A phenylalanine on one of the target's strands offers a flat, oily ring for a binder to rest against. The target is an HPr-rel-A system PqqD family peptide chaperone from Sphingomonas, and the binder is a 93-residue minibinder.

Target sequence: MEATRYRAPRAADLIATPMDEIVALFHHASGITHLVASPVPELLEALADRWMSAAEIEETFDILDGDRQDLVALLEELAVTGLIEQA

Starting binder: SSQALLDRIAELLLIAVEEPTPEIKVEIHQIYMELRARGFSYEAIRAEVRDYVRRAGFGDLEDRVLALLSHVNRAYENLMRYMENYPGLKPPN

A model of the two together, with the target as the first chain:
Amino acid sequence: MEATRYRAPRAADLIATPMDEIVALFHHASGITHLVASPVPELLEALADRWMSAAEIEETFDILDGDRQDLVALLEELAVTGLIEQA
Amino acid sequence: SSQALLDRIAELLLIAVEEPTPEIKVEIHQIYMELRARGFSYEAIRAEVRDYVRRAGFGDLEDRVLALLSHVNRAYENLMRYMENYPGLKPPN
Repeated sequence: MEATRYRAPRAADLIATPMDEIVALFHHASGITHLVASPVPELLEALADRWMSAAEIEETFDILDGDRQDLVALLEELAVTGLIEQA
Repeated sequence: SSQALLDRIAELLLIAVEEPTPEIKVEIHQIYMELRARGFSYEAIRAEVRDYVRRAGFGDLEDRVLALLSHVNRAYENLMRYMENYPGLKPPN
């Protein structure tokens, strides 16, 4: 069984505008605005236009207070909101 | 005042249905978050915006304004879920 993979939009397809500790992400093609906070912007940068599994993402990020289940829950939330794809 | 915020977000939403610039959208989201922090529900904000749009004579834009507000509320609720349910990941240095 292959692990689920995730991909974020290209950086050129998003405009990021800081709002103190929150970032507003404007997706050009859809016109949708997303509000996110760290570490979501950093995660999206790592996933920009590339497919990664949760395991590969864990190799990129230090986990402070969570585990793979927490990472997967976040990734699934982002997919539900339309900010990332999964396959 | 809270009434001033309610009036301002309605004014900005009317502009944004025709000219949805990032600057206008940022201000809309900032005001929405403040109103929610002050205890206004989505339903209360929606009712006030609807009433403003009707009184101001823009009833023909009401559906578009309220649809945009619903997107603003969804973005807020998604943010609250991220902040509420997410433990810290630290990006690499």

Every structure and binding outcome here is a computed prediction, not a measurement. Mutations are always in the binder, and each mutant is made from, and compared with, the best design so far.

## Positions 25 and 90

Q: What comes of Lys25 to Gly with Lys90 to Ile?

A: The mutant is expected to be a stronger binder, and both mutations carry forward. Gly25 gives up lysine's contact with target Phe26, while binder Pro20 settles against that ring. Ile90 keeps a backbone hydrogen bond to target Asp62 and now rests against it as well as Leu64. Either mutation could be responsible.

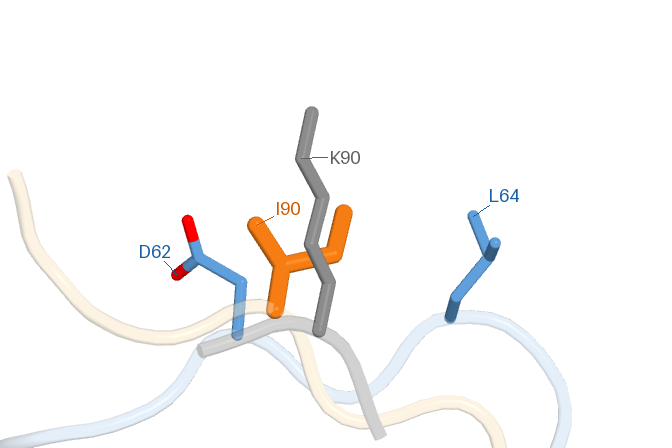
Lys90 to Ile beside target Asp62 and Leu64, with the old side chain gray, the new one orange and target residues blue. Only one of the repeated predictions is pictured each time, with dashes for its possible hydrogen bonds; some don't hold up in repeat predictions, and the text doesn't count them.

## Position 86

Q: How does Tyr86 to His fare?

A: A much weaker binder is expected. This loop tyrosine lies against target Ser38 and Pro39, whereas histidine finds no lasting partner. Backbone hydrogen bonds to target Asp62 and Leu64 also disappear, suggesting that the larger ring helps position the binder's tail.

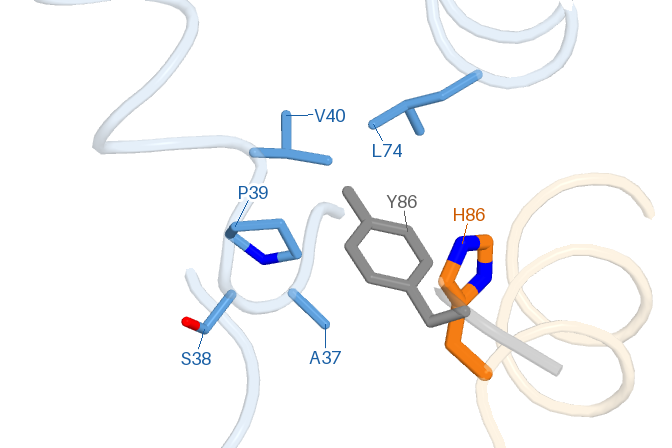
Tyr86 to His near target Ser38, Pro39 and Leu74.

## Positions 20 and 74

Q: What about Pro20 to Ala with Arg74 to Thr?

A: This pair is expected to bind much more weakly. Ala20 still meets target Gly31 but misses Phe26, and Thr74 loses the salt bridge to target Glu77. Binder Arg81 forms its own bridge there, apparently without making up for the losses.

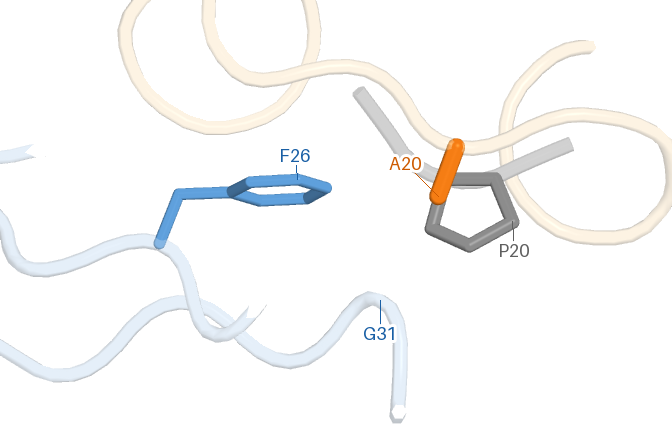
Pro20 to Ala beside target Phe26 and Gly31.

## Position 22

Q: What does Pro22 to Lys do?

A: It is expected to give a much weaker binder. The proline, in the second helix, nestles against target Ile15 and Phe26. A long, charged side chain may suit that oily patch poorly, but the mutant cannot be placed reliably enough to tell.

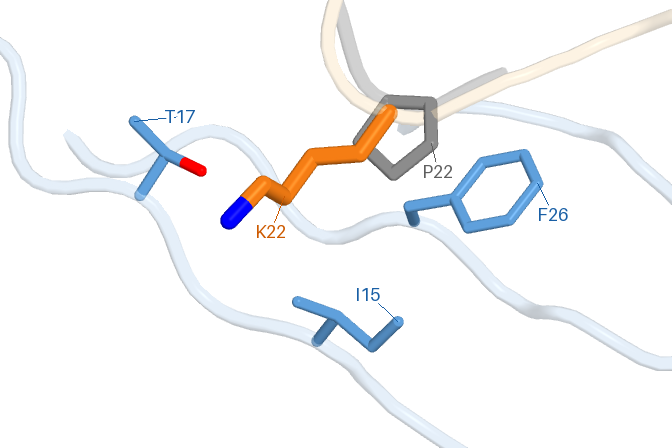
Pro22 to Lys near target Ile15, Thr17 and Phe26.

## Positions 22, 81 and 90

Q: How do Pro22 to Ala, Arg81 to Lys and Ile90 to Met fare together?

A: The expectation is a weaker binder. Ala22 keeps proline's partners, and Lys81 only grazes target Glu77, as arginine does. Met90 retains the backbone bond to target Asp62 but no longer rests against it, and binder His71 loses its hydrogen bond to target Thr33. No single mutation can be blamed.

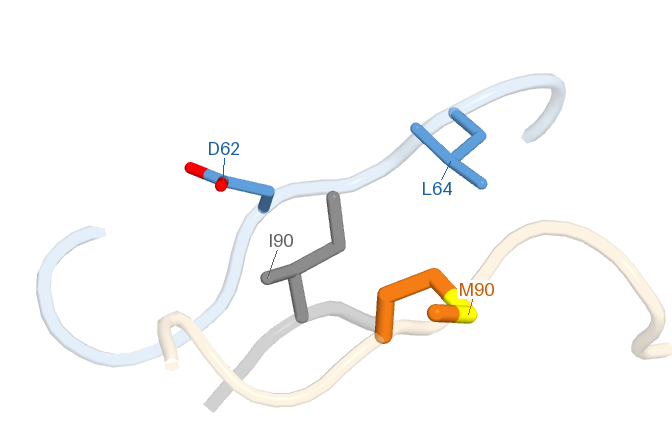
Ile90 to Met beside target Asp62 and Leu64.

## Glutamine at 74

Q: What happens with Arg74 to Gln alone?

A: The mutant is expected to be a much weaker binder. Arginine reaches from the fourth helix to pair with target Glu77, while the shorter, neutral glutamine holds no contact. Hydrogen bonds from binder His71 and Asn78 also go, so the salt bridge may steady this stretch of helix.

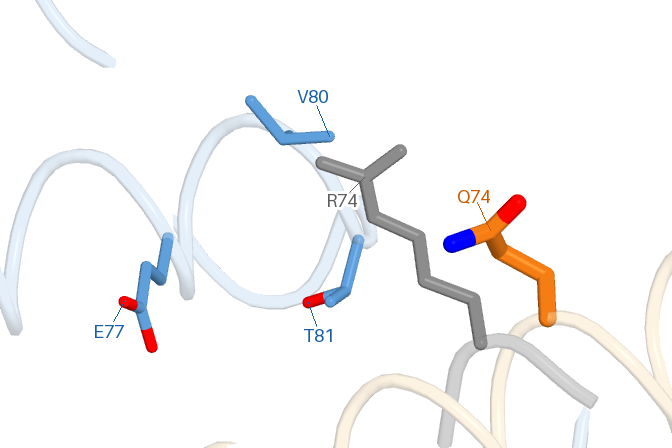
Arg74 to Gln near target Glu77, Val80 and Thr81.

## Positions 29 and 74

Q: And His29 to Phe with Arg74 to Met?

A: Predicted binding is far weaker. His29 lies against target Thr33 and Leu35 and hydrogen-bonds to the former's backbone. Phenylalanine's ring cannot make that bond, nor methionine the bridge to target Glu77, though the mutant's placement is too uncertain to show its contacts.

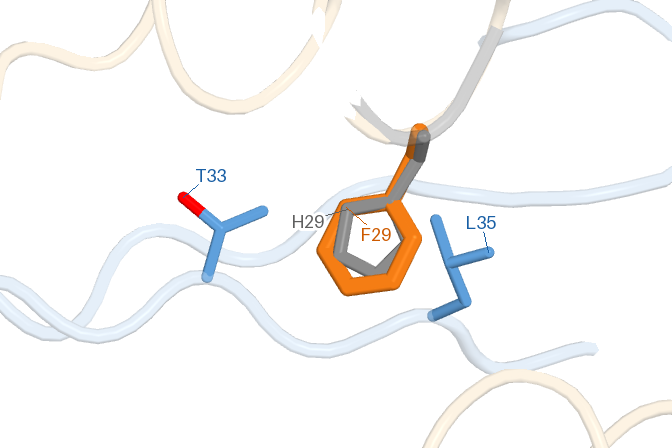
His29 to Phe beside target Thr33 and Leu35.

## Position 30

Q: What follows from Gln30 to Phe?

A: A much weaker binder is expected. Both side chains lean from the second helix onto target Met19, so the contacts do not explain the drop.

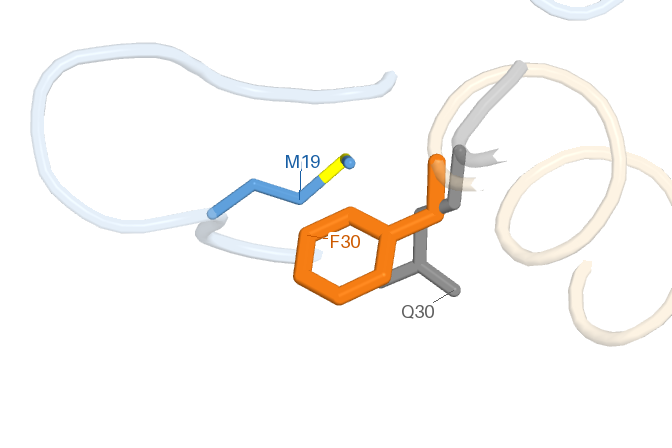
Gln30 to Phe beside target Met19.

## Phenylalanine at 74

Q: How does Arg74 to Phe fare?

A: It is expected to make the binder much weaker. The ring finds target Val80 and Thr81, but both this position and binder Asn78 let go of target Glu77. The new packing seems a poor exchange for those polar links.

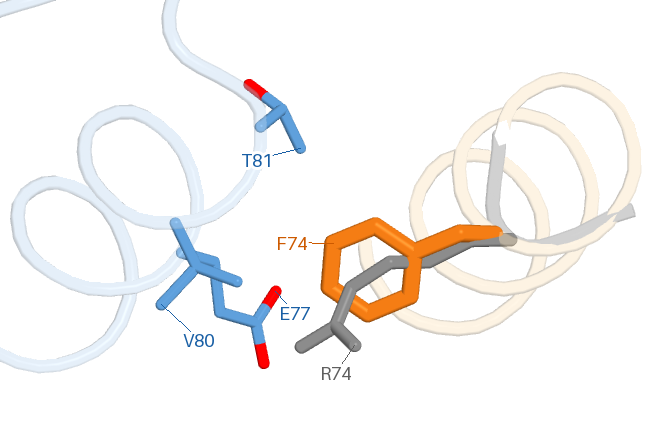
Arg74 to Phe near target Glu77, Val80 and Thr81.

## Alanine at 74

Q: What does Arg74 to Ala do?

A: Again the expected result is a much weaker binder, this time with no dependable placement on the target. A methyl group cannot pair with target Glu77, which fits the idea that this design relies on arginine's charge and reach.

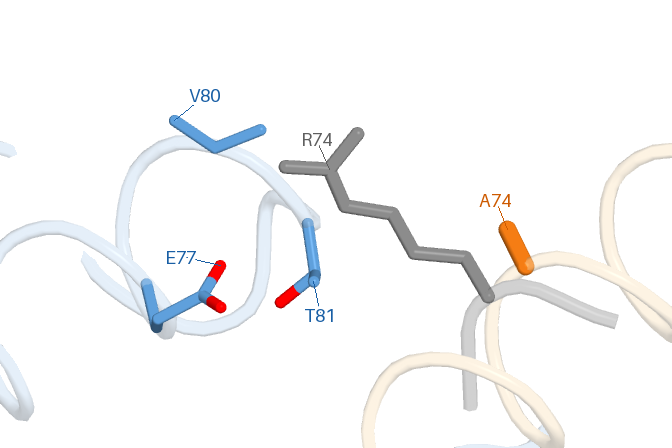
Arg74 to Ala near target Glu77, Val80 and Thr81.

## Positions 30, 82 and 89

Q: What comes of Gln30 to Val, Tyr82 to Glu and Leu89 to Tyr?

A: Together they are expected to give a much weaker binder. Val30 only brushes target Met19, Glu82 loses tyrosine's close fit against target Leu74 and Glu77, and Tyr89 leaves target Pro39 and Ile63. The binder shifts and its tail sheds backbone hydrogen bonds, leaving several possible causes.

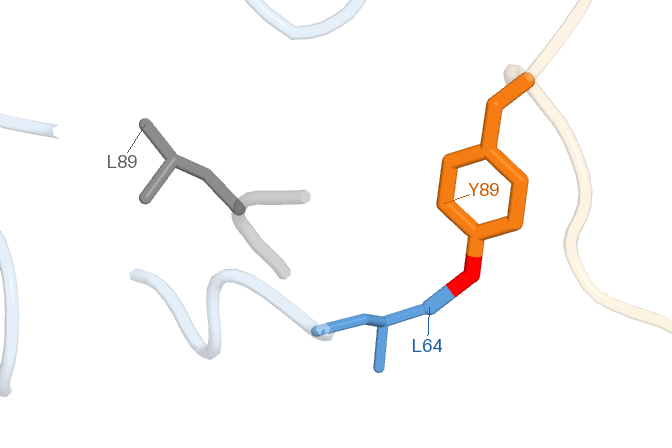
Leu89 to Tyr near target Leu64, with the old binder laid onto the new pose.

## Positions 74 and 78

Q: What about Arg74 to Met with Asn78 to Glu?

A: The mutant is expected to be a far weaker binder. Both original residues engage target Glu77. Removing a positive charge and adding a negative one may repel it, although no trustworthy arrangement emerges to support this.

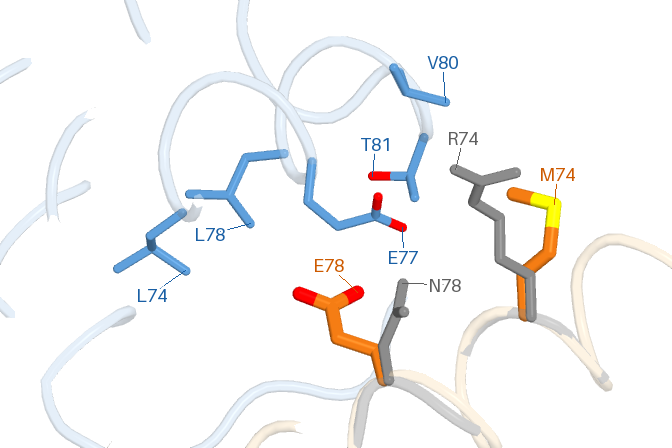
Arg74 to Met and Asn78 to Glu near target Glu77 and Thr81, with the mutant laid onto the earlier pose.

## Positions 25 and 71

Q: How do Gly25 to Glu and His71 to Asn fare?

A: Much weaker binding is expected. Glu25 touches target Phe26 and hydrogen-bonds to Thr33, but binder Pro20 leaves the target, perhaps crowded out. Asn71 also loses histidine's hold on target Ile32 and the Thr33 backbone. Either loss could matter.

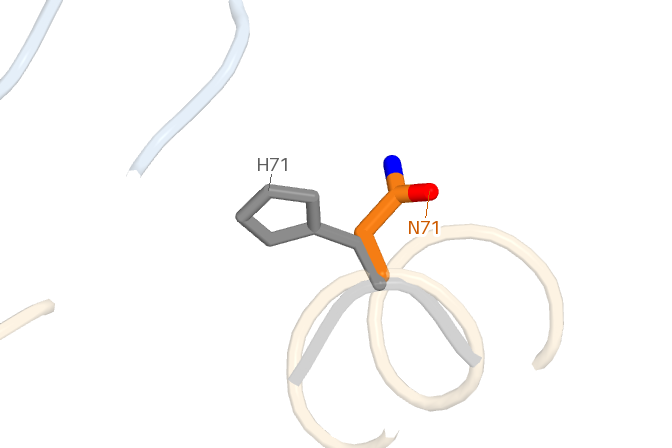
His71 to Asn, with the old binder laid onto the new pose and no target residue close enough to draw.

## Position 91

Q: What does Pro91 to Arg do?

A: A stronger binder is expected, and the mutation is kept. Proline sits against target Glu42 and Phe61, whereas arginine meets target Leu64 and bonds backbone to backbone with Asp62. Unlike proline, it has a backbone NH to donate, which may improve strand pairing. Elsewhere, binder Leu79 gains target Leu35 and Val36, while binder Arg74 loses its salt bridge, which appears dispensable in this arrangement.

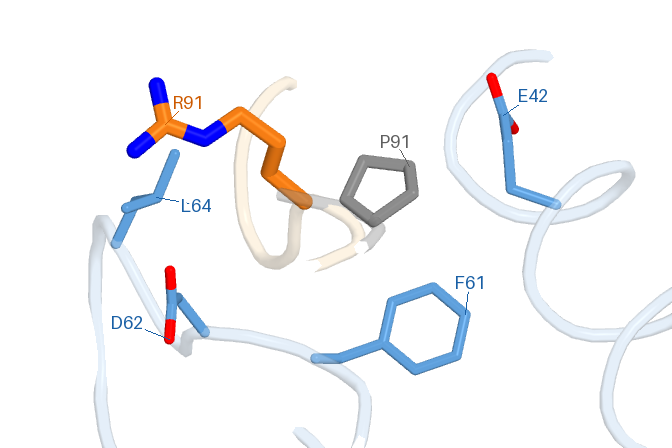
Pro91 to Arg near target Glu42, Phe61, Asp62 and Leu64.

## Positions 30, 42 and 77

Q: What follows from the binder's Gln30 to Arg, Tyr42 to Phe and Glu77 to His?

A: The trio is expected to give a stronger binder, and all three carry forward. Arg30 lies against target Met19 as glutamine does, and the other two positions have no persistent target contact before or after. The contacts leave the gain unexplained.

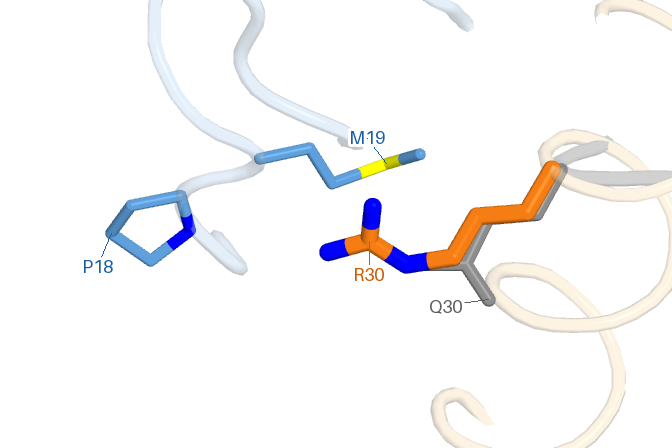
Gln30 to Arg beside target Pro18 and Met19.

## Position 89

Q: How does Leu89 to Val fare?

A: This mutant is expected to be a much weaker binder. Leucine now rests against target Asp70 and Leu74 and bonds to the Leu64 backbone, while valine meets only target Ile63. Binder Tyr86 also loses target Glu77, suggesting that the shorter, branched side chain reseats the loop.

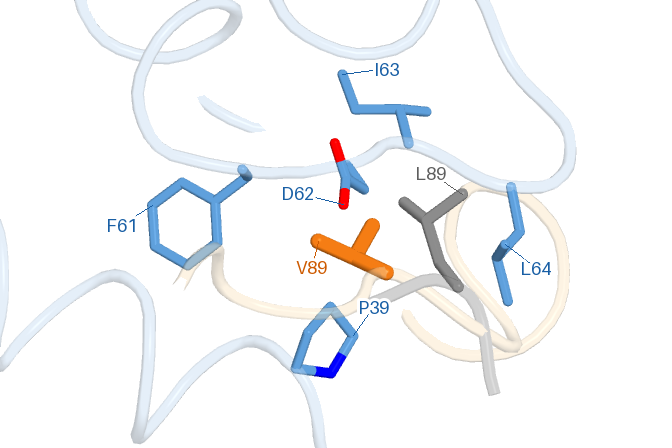
Leu89 to Val near target Ile63 and Leu64, with the old binder laid onto the new pose.

## Positions 25 and 26

Q: What comes of Gly25 to Ile with Val26 to Lys?

A: The pair is expected to bind far more weakly. Ile25 presses against target Thr33, and Lys26 keeps valine's partners, target Thr17 and Met19. Binder Pro20 again loses target Phe26 and Gly31, hinting that bulk at 25 interferes, though no mutant isolates that position.

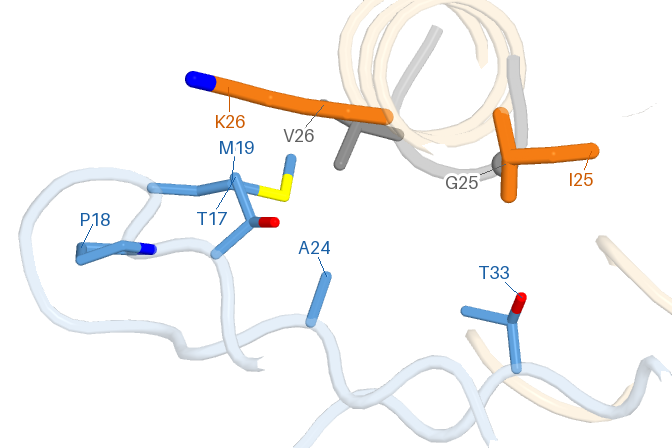
Gly25 to Ile and Val26 to Lys near target Thr17, Met19 and Thr33.

## What this target wants

The best design combines Lys25 to Gly, Gln30 to Arg, Tyr42 to Phe, Glu77 to His, Lys90 to Ile and Pro91 to Arg. It is expected to be a much stronger binder than the start, and its interface is confidently predicted.

Final binder: SSQALLDRIAELLLIAVEEPTPEIGVEIHRIYMELRARGFSFEAIRAEVRDYVRRAGFGDLEDRVLALLSHVNRAYHNLMRYMENYPGLIRPN

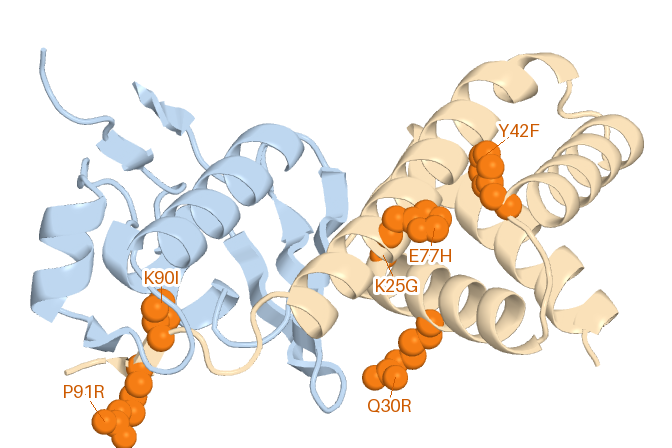
The final complex, with the target pale blue, the binder pale orange and side chains that differ from the start as orange spheres.

The predictions favor compact residues around target Phe26: binder Pro20 and Pro22, probably helped by glycine at 25. Nearby, binder His29 and Arg30 cover target Thr33, Leu35 and Met19. From the fourth helix, hydrophobic Leu79 and aromatic Tyr82 meet target Val36, and His71 bonds to the target's Thr33 backbone. Target Glu77 suits a positive partner, first binder Arg74 and finally Arg81.

In the binder's tail, they favor a large aromatic Tyr86, aliphatic Leu89 and Ile90, and a residue at 91 whose backbone can pair with target Asp62, where arginine also adds a salt bridge. They argue against smaller side chains at 86 or 89, lysine at 22, phenylalanine at 30, and neutral replacements for Arg74 while it holds its bridge.